The starting design is a 78-residue helical minibinder, modelled against a DUF3244 domain-containing protein from Bacteroidota. All the structures and binding outcomes here are computed predictions, not measurements.

Target sequence: MKKYLLITLLILATGVLARAQSSDPLVSNCVMSAGSNTRYLKDFRVQLGKGSSPGEMRYKAQISLWKNTKYRFSMCNSDDSEGQLILTIKDESNKVVLSSFDESTKKVYPFVDFICNKSGIYTLNYDFNEGNQGSGIGVVSMVK

Starting design: MERKEFLELMDSVADEVAISPNPDDKTLLRMMKELKKRATSKEDKKLFRKFMKLVREVNKGNLLIPEFFEELEKLEKQ

Co-folded model of the target and the binder:
């Protein structure tokens, strides 16, 4: 079986792995930018039009994480993106545990590290800064 | 299935383990069943059994996720 055909079948079943196995430079460059001390786990392609409210988190996904594990969440933008991809992570109690955007300074962090202290389901809230339209990828890696 | 393709599938399952602390996660279980099905040679079946031992150690809390990937790397070099 061809390598791409097998990987495509798995990606359709999981909805995520297709982007990690594609020749898309955005995906491969973002995975590389996470650093040599990381292992890629999953990615999320985010593409949004202009929002009506700055700071509204318009893309939601869920991920389960292990306690006692350090994860890196990297955000990378397509070359033609107007906005910068940002992430806010909430725990099962809907409490914010991490953000890549500092509202007071308007600083966007290209990655953030999360030391998970409680195994469970976390909500990944992606958007583009200040309601801008944009296209980018969120990469989840384990920090070795 | 070629050995290379089997190892790529096994790596994909391992990545899913790292985001599946619930051992009954339906996506993970489906991927492990597919990996088992694809282990057709004697050598790949042996590799699958060793891989599943590592997964069980993680689920028992005897192996942390970074250690799991270290052990997986050793397993794949054999």
């Amino acid at each position: 079986m061809k390598k791409y055909l097998l990987i495509t079948l798995l990606i359709l079943a999981t909805g995520v792995l297709a982007r990690a196995q594609s020749s898309d430079p955005l995906v491969s460059n973002c995975v590389m930018s996470a650093g040599s001390n990381t292992r890629y786990l999953k990615d999320f392609r985010v593409q949004l039009g202009k929002g009506s409210s700055p700071g509204e988190m318009r893309y939601k996904a869920q991920i389960s994480l292990w306690k006692n594990t350090k994860y890196r969440f990297s955000m990378c933008n397509s070359d033609d993106s107007e906005g910068q991809l940002i992430l806010t992570i909430k725990d099962e109690s809907n409490k914010v545990v991490l953000s890549s955007f500092d509202e007071s300074t308007k600083k966007v962090y290209p990655f953030v590290d999360f030391i998970c202290n409680k195994s469970g389901i976390y909500t990944l809230n992606y958007d583009f800064n200040e309601g801008n339209q944009g296209s980018g990828i969120g990469v989840v890696s384990m920090v070795k | 299935m070629e050995r290379k393709e089997f190892l790529e599938l096994m790596d994909s399952v391992a990545d899913e383990v790292a985001i599946s602390p619930n051992p009954d996660d339906k996506t993970l279980l489906r991927m492990m069943k597919e990996l088992k099905k694809r282990a057709t040679s004697k050598e790949d079946k042996k590799l699958f059994r060793k891989f599943m031992k590592l997964v069980r150690e993680v689920n028992k809390g005897n192996l942390l996720i970074p250690e799991f990937f270290e052990e997986l790397e050793k397993l794949e070099k054999q």

The binder lies mainly against the target's strands. On helix 1, D11 and D15 form salt bridges with target R39, D15 and A18 rest on target L41, and I19 meets target K42 and I63. The backbones of binder V17 and A18 hydrogen-bond to target W66 and Y71, respectively. In the loop that follows, binder P21 nestles against target S64, L65, W66 and S119.

Binder V58, on helix 3, also touches target W66, while I65, P66 and F69 on helix 4 gather around target M142. Off to one side, binder S12 and M31 contact target L17. Each mutant carries one replacement in the binder and is compared with the working design, the best so far.

Let's begin with L9M, on helix 1, where the leucine has no lasting contact with the target. Predicted binding is essentially unchanged. The methionine makes no lasting contact either, and although binder I65 and P66 come away from target M142, there is no clear cost. Exchanging similar hydrophobic residues outside the interface probably matters little. The starting design remains the working design.

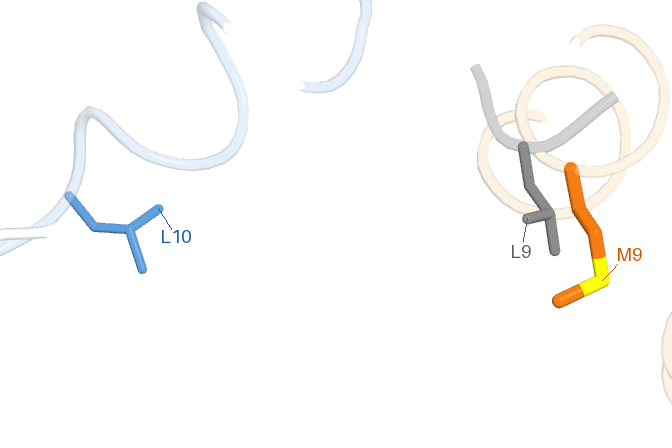
L9M is shown with target L10, with the old side chain in gray, the new one in orange and target residues in blue, as in all the close-ups. Each close-up shows one of several predicted models, with close polar atoms joined by dashes; the description keeps to bonds found in a majority of the models.

P21M replaces the loop proline that sits against target S64, L65, W66 and S119. The prediction suggests much poorer binding. Methionine keeps most of those partners but trades L65 for G120. Binder I19 and S20 gain backbone hydrogen bonds with target S64, binder L64 reaches target N68, and binder I65 and P66 leave target M142. Proline's compact ring restricts the backbone, so it may hold this loop in a shape that a long, flexible methionine cannot maintain.

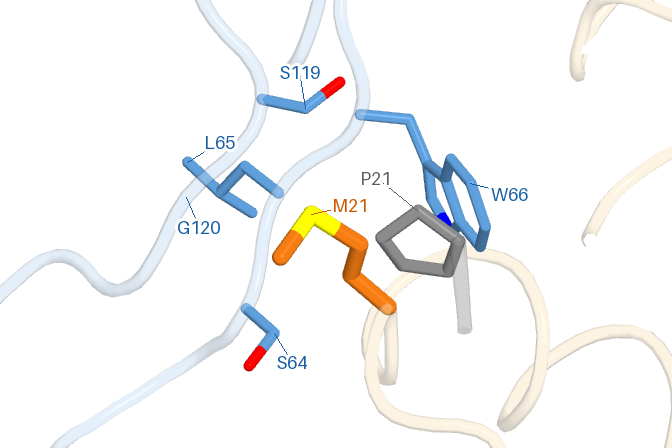
P21M is shown with target S64, L65, W66, S119 and G120.

On helix 4, F69R replaces a phenylalanine that lies against target R39, L41 and M142. With this replacement, the predicted interaction is severely undermined. The mutant has no reliable binding pose, so its contacts cannot be read. Arginine removes a flat hydrophobic ring and would bring a positive charge close to target R39, either of which could be costly.

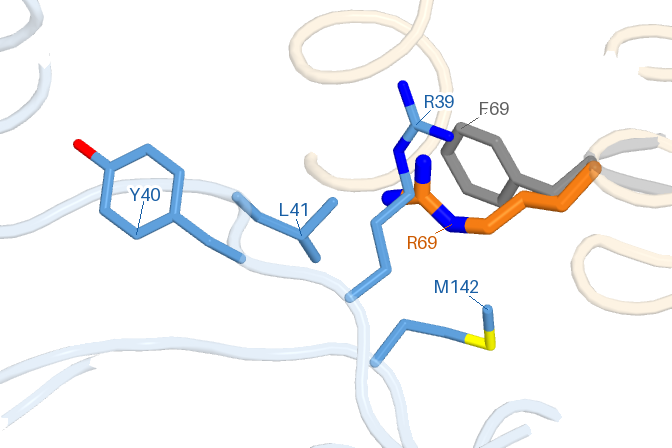
F69R is overlaid on the earlier design's pose, with target R39, Y40, L41 and M142.

Consider A14I, on helix 1, where the alanine only grazes target R39. It is predicted to hurt binding badly, and no dependable pose emerges. A light contact need not mean spare room. The bulkier, branched isoleucine may keep the helix from lying close to the target.

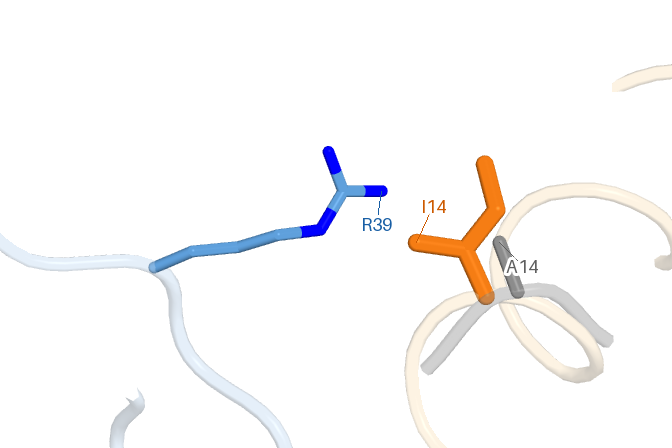
A14I is overlaid on the earlier design's pose, with target R39.

R30E reverses a charge on helix 2, at an arginine with no persistent target contact. Modelling suggests about the same binding. The glutamate finds no steady partner either, so the charge here seems to matter little. The working design stays as it is.

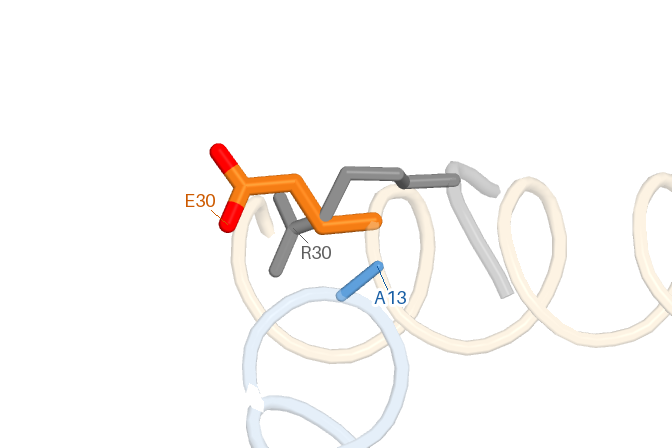
R30E is shown with target A13.

F69Y returns to the phenylalanine resting on target R39, L41 and M142, and adds a hydroxyl to its ring. The modelled interaction is greatly weakened, and the mutant cannot be placed with confidence. Since tyrosine keeps the ring and carries no charge, charge repulsion cannot account for both results at this position. A snug, nonpolar site with no room or partner for a polar tip would fit both.

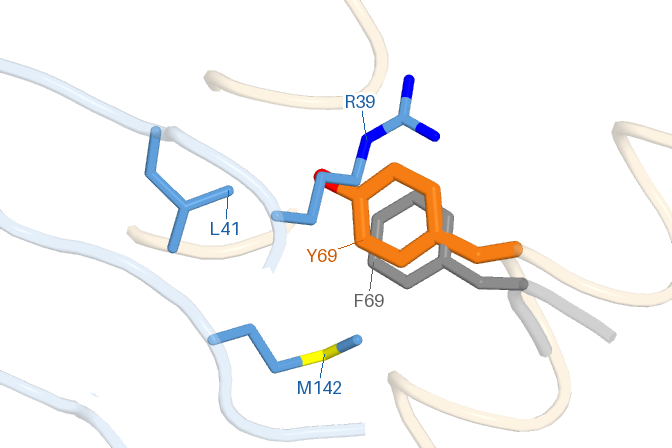
F69Y is shown with target R39, L41 and M142.

Next comes R38Q, on helix 2, where the arginine has no regular contact with the target. It is predicted to help binding. Glutamine has no regular contact either, and the only gain is elsewhere, between binder S12 and target R19. The contacts do not really explain this result, though removing a positive charge could act indirectly. R38Q is carried forward into the working design.

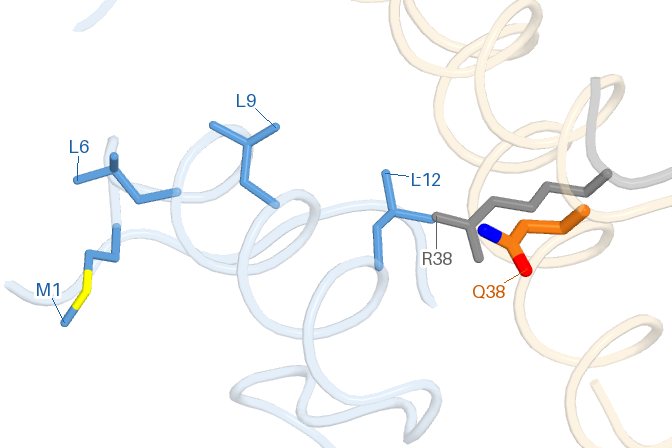
R38Q is shown with target M1, L6, L9 and L12.

S20F changes a loop serine that just brushes target S64 and W66. The calculation points to far poorer binding, with no trustworthy pose. The loop runs close to the target here, and a large aromatic ring probably cannot fit without displacing neighbouring binder I19 and P21.

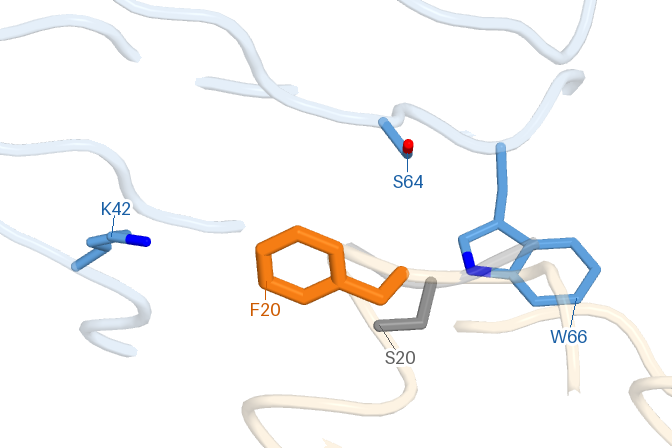
S20F is shown with target K42, S64 and W66.

D15N alters a helix 1 aspartate that, in the working design, forms salt bridges with target R19 and R39 and rests on target L41. With it, the predicted interaction is reinforced. Asparagine gives up the salt bridges but stays on L41, hydrogen-bonding to R39 and to the backbone of target Y40. The backbone of binder D11 also gains a hydrogen bond to target R39, while binder S12 loses target R19.

An amide can donate hydrogen bonds as well as accept them, which a charged aspartate cannot. It is also easier to bury beside a leucine, and together these properties may outweigh the lost charge pairing. The working design now carries R38Q/D15N.

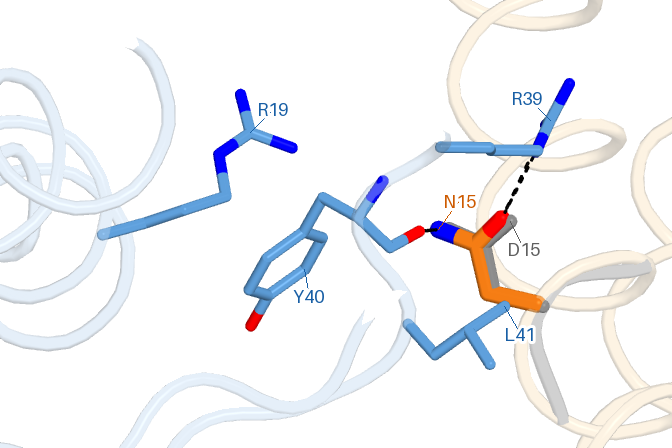
D15N is shown with target R19, R39, Y40 and L41.

Let's turn to A18D. This helix 1 alanine sits on target L41, and its backbone hydrogen-bonds to target Y71. The replacement is expected to hurt binding severely, and it leaves no reliable pose. Aspartate would push a larger, charged group against a hydrophobic surface, probably shedding its water with little in return.

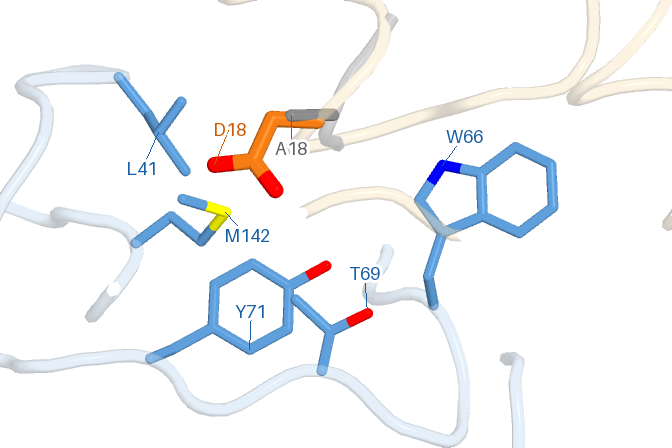
A18D is overlaid on the earlier design's pose, with target L41, W66, T69, Y71 and M142.

A18S makes a smaller change to the same alanine, with its contacts to target L41 and Y71. The prediction suggests much weaker binding. The binder shifts, and serine loses both contacts, its backbone bonding to target W66 while that of binder V17 lets go. The backbone of binder D11 releases target R39, binder I19 gains a backbone bond with target S64, and binder P21 trades target L65 for I121. Since even a neutral hydroxyl is costly, position 18 appears to need a side chain that is both tiny and nonpolar.

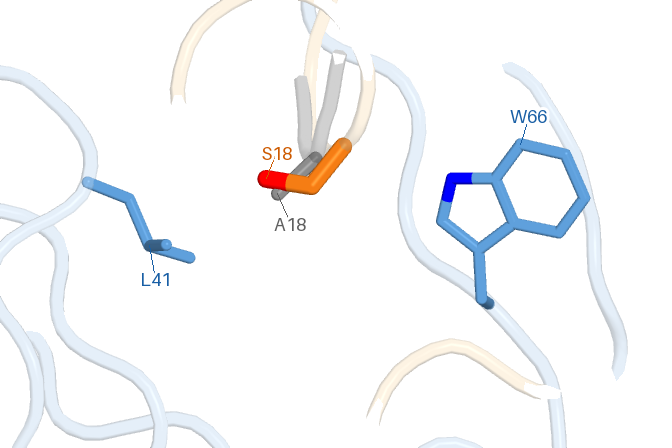
A18S is shown with target L41 and W66, with the old binder overlaid on the new pose.

P66D replaces the helix 4 proline that leans on target M142. As a result, the modelled interaction is heavily undermined. Aspartate only skims target N68, T69 and M142, and the binder shifts much as it does with A18S. Binder A18 leaves target L41 and takes over V17's backbone bond to target W66, while binder D11 loses its backbone bond to target R39. Binder I19 bonds with target S64, and binder P21 reaches target I121. A carboxylate is a poor partner for methionine, and the proline may also help shape the start of helix 4.

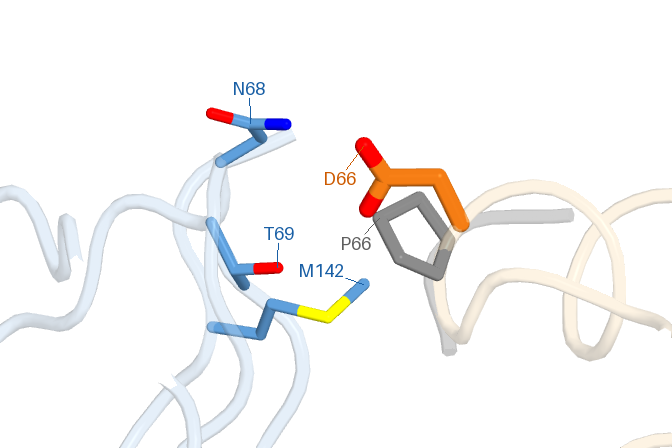
P66D is shown with target N68, T69 and M142, with the old binder overlaid on the new pose.

Now take S20G, which removes the side chain from the loop serine lightly touching target S64 and W66. It is predicted to hurt binding, though less drastically than S20F. The backbones of G20 and binder P21 gain hydrogen bonds with target S64, but P21 no longer packs against target S64 or L65, and binder P66 leaves target M142. Glycine's flexibility may let the proline slip from its seat. Both mutants fit a position that wants a small side chain and a restrained backbone.

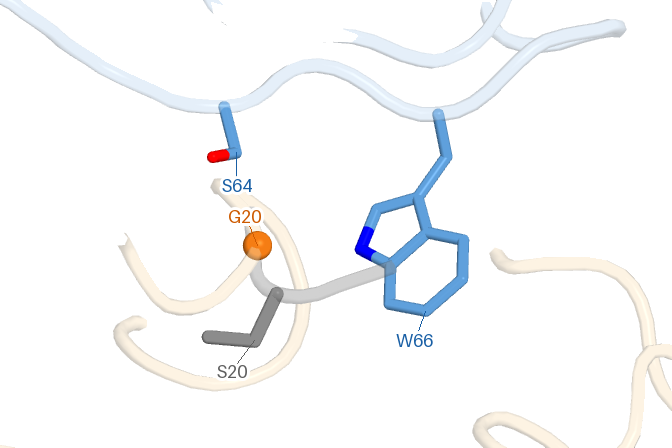
S20G is shown with target S64 and W66.

I19H changes the helix 1 isoleucine that lies against target K42 and I63. Modelling suggests far poorer binding. Histidine keeps I63 but loses K42. A branched hydrocarbon can cover both an isoleucine and the nonpolar stem of a lysine, which a flat, polar ring probably does less well.

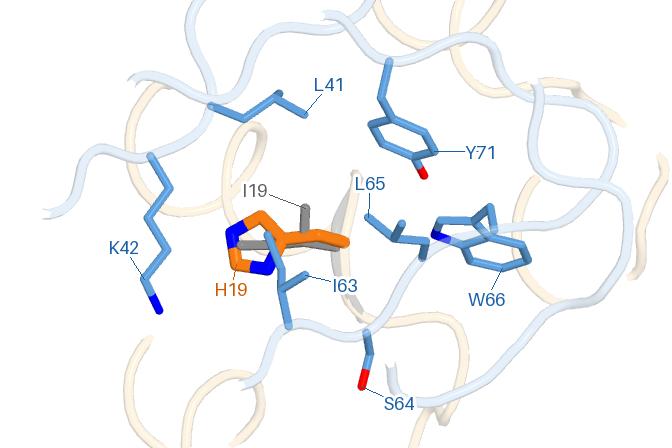
I19H is shown with target L41, K42, I63, S64, L65, W66 and Y71.

V17Y replaces a helix 1 valine that engages the target through a backbone hydrogen bond to W66. The predicted interaction is largely undisturbed. Tyrosine preserves that bond and adds packing against the tryptophan, while binder D11 loses its backbone bond to target R39. These changes may offset each other, or the side chain may simply matter little where the backbone makes the contact. The working design keeps its valine.

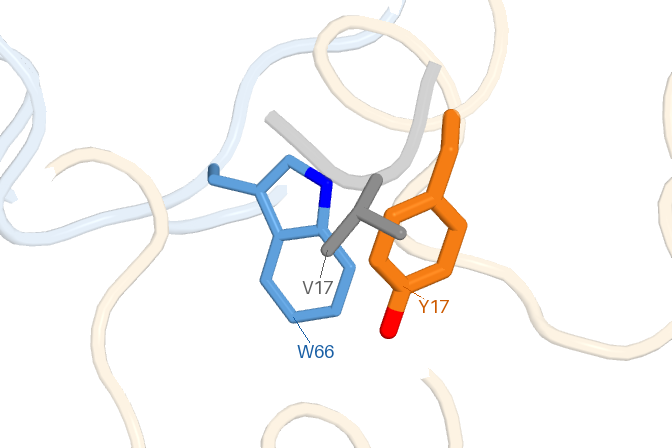
V17Y is shown with target W66.

Let's look at N59Y, on helix 3, where the asparagine makes only slight contact with target W66. It is predicted to hurt binding greatly, and no convincing pose is found. Tyrosine may crowd a tryptophan already surrounded by binder P21, V58 and I65, though without a pose this remains a guess.

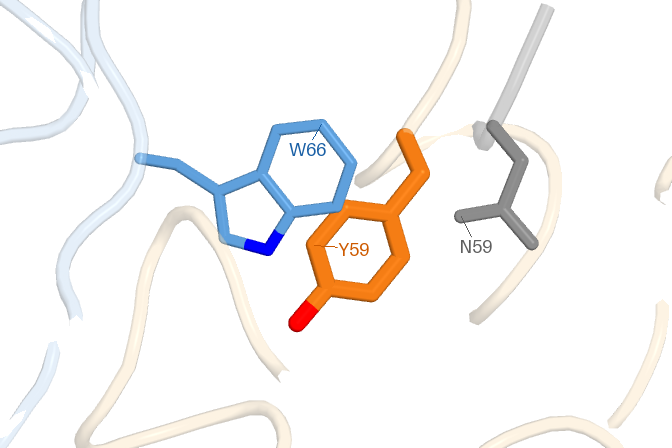
N59Y is overlaid on the earlier design's pose, with target W66.

The best design overall is R38Q/D15N. Its predicted binding is far better than that of the starting design, and its interface is modelled with confidence.

Final design: MERKEFLELMDSVANEVAISPNPDDKTLLRMMKELKKQATSKEDKKLFRKFMKLVREVNKGNLLIPEFFEELEKLEKQ

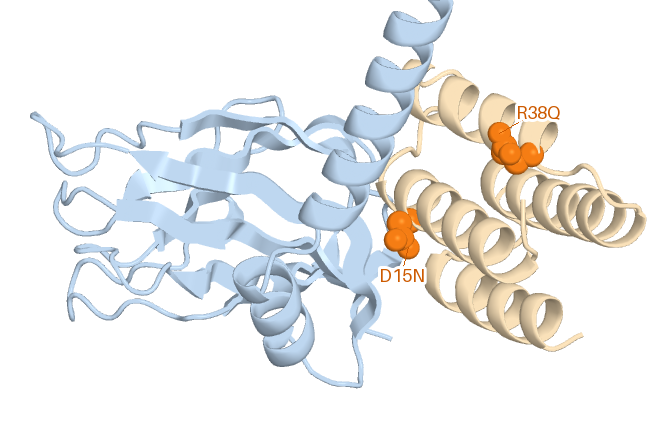
The whole final complex is shown with the target in pale blue, the binder in pale orange and the side chains changed by R38Q/D15N as orange spheres.

For this target, the predictions favor a close-fitting, mostly nonpolar interface with well-placed hydrogen bonds. On the binder, they favor a tiny A18 on target L41, a branched I19 against target K42 and I63, and an unmodified F69 ring across target R39, L41 and M142. Proline is preferred at binder position 21, beside target S64 to W66, and at position 66, against target M142. Binder V58 and I65 pack on target W66, and binder D11 pairs with target R39, although these positions are untested.

At binder position 15, the predictions favor a neutral amide that reaches both target R39 and the backbone of target Y40. Glutamine is preferred to arginine at position 38 for unclear reasons, while positions 9, 17 and 30 tolerate the replacements tried. They argue against bulk at binder positions 14, 20 and 59, glycine at 20, a flexible chain at 21, and polar or charged side chains at 18, 19, 66 and 69. Extra backbone hydrogen bonds with target S64 are no sign of progress on their own, since every mutant that gains them is predicted to bind less well.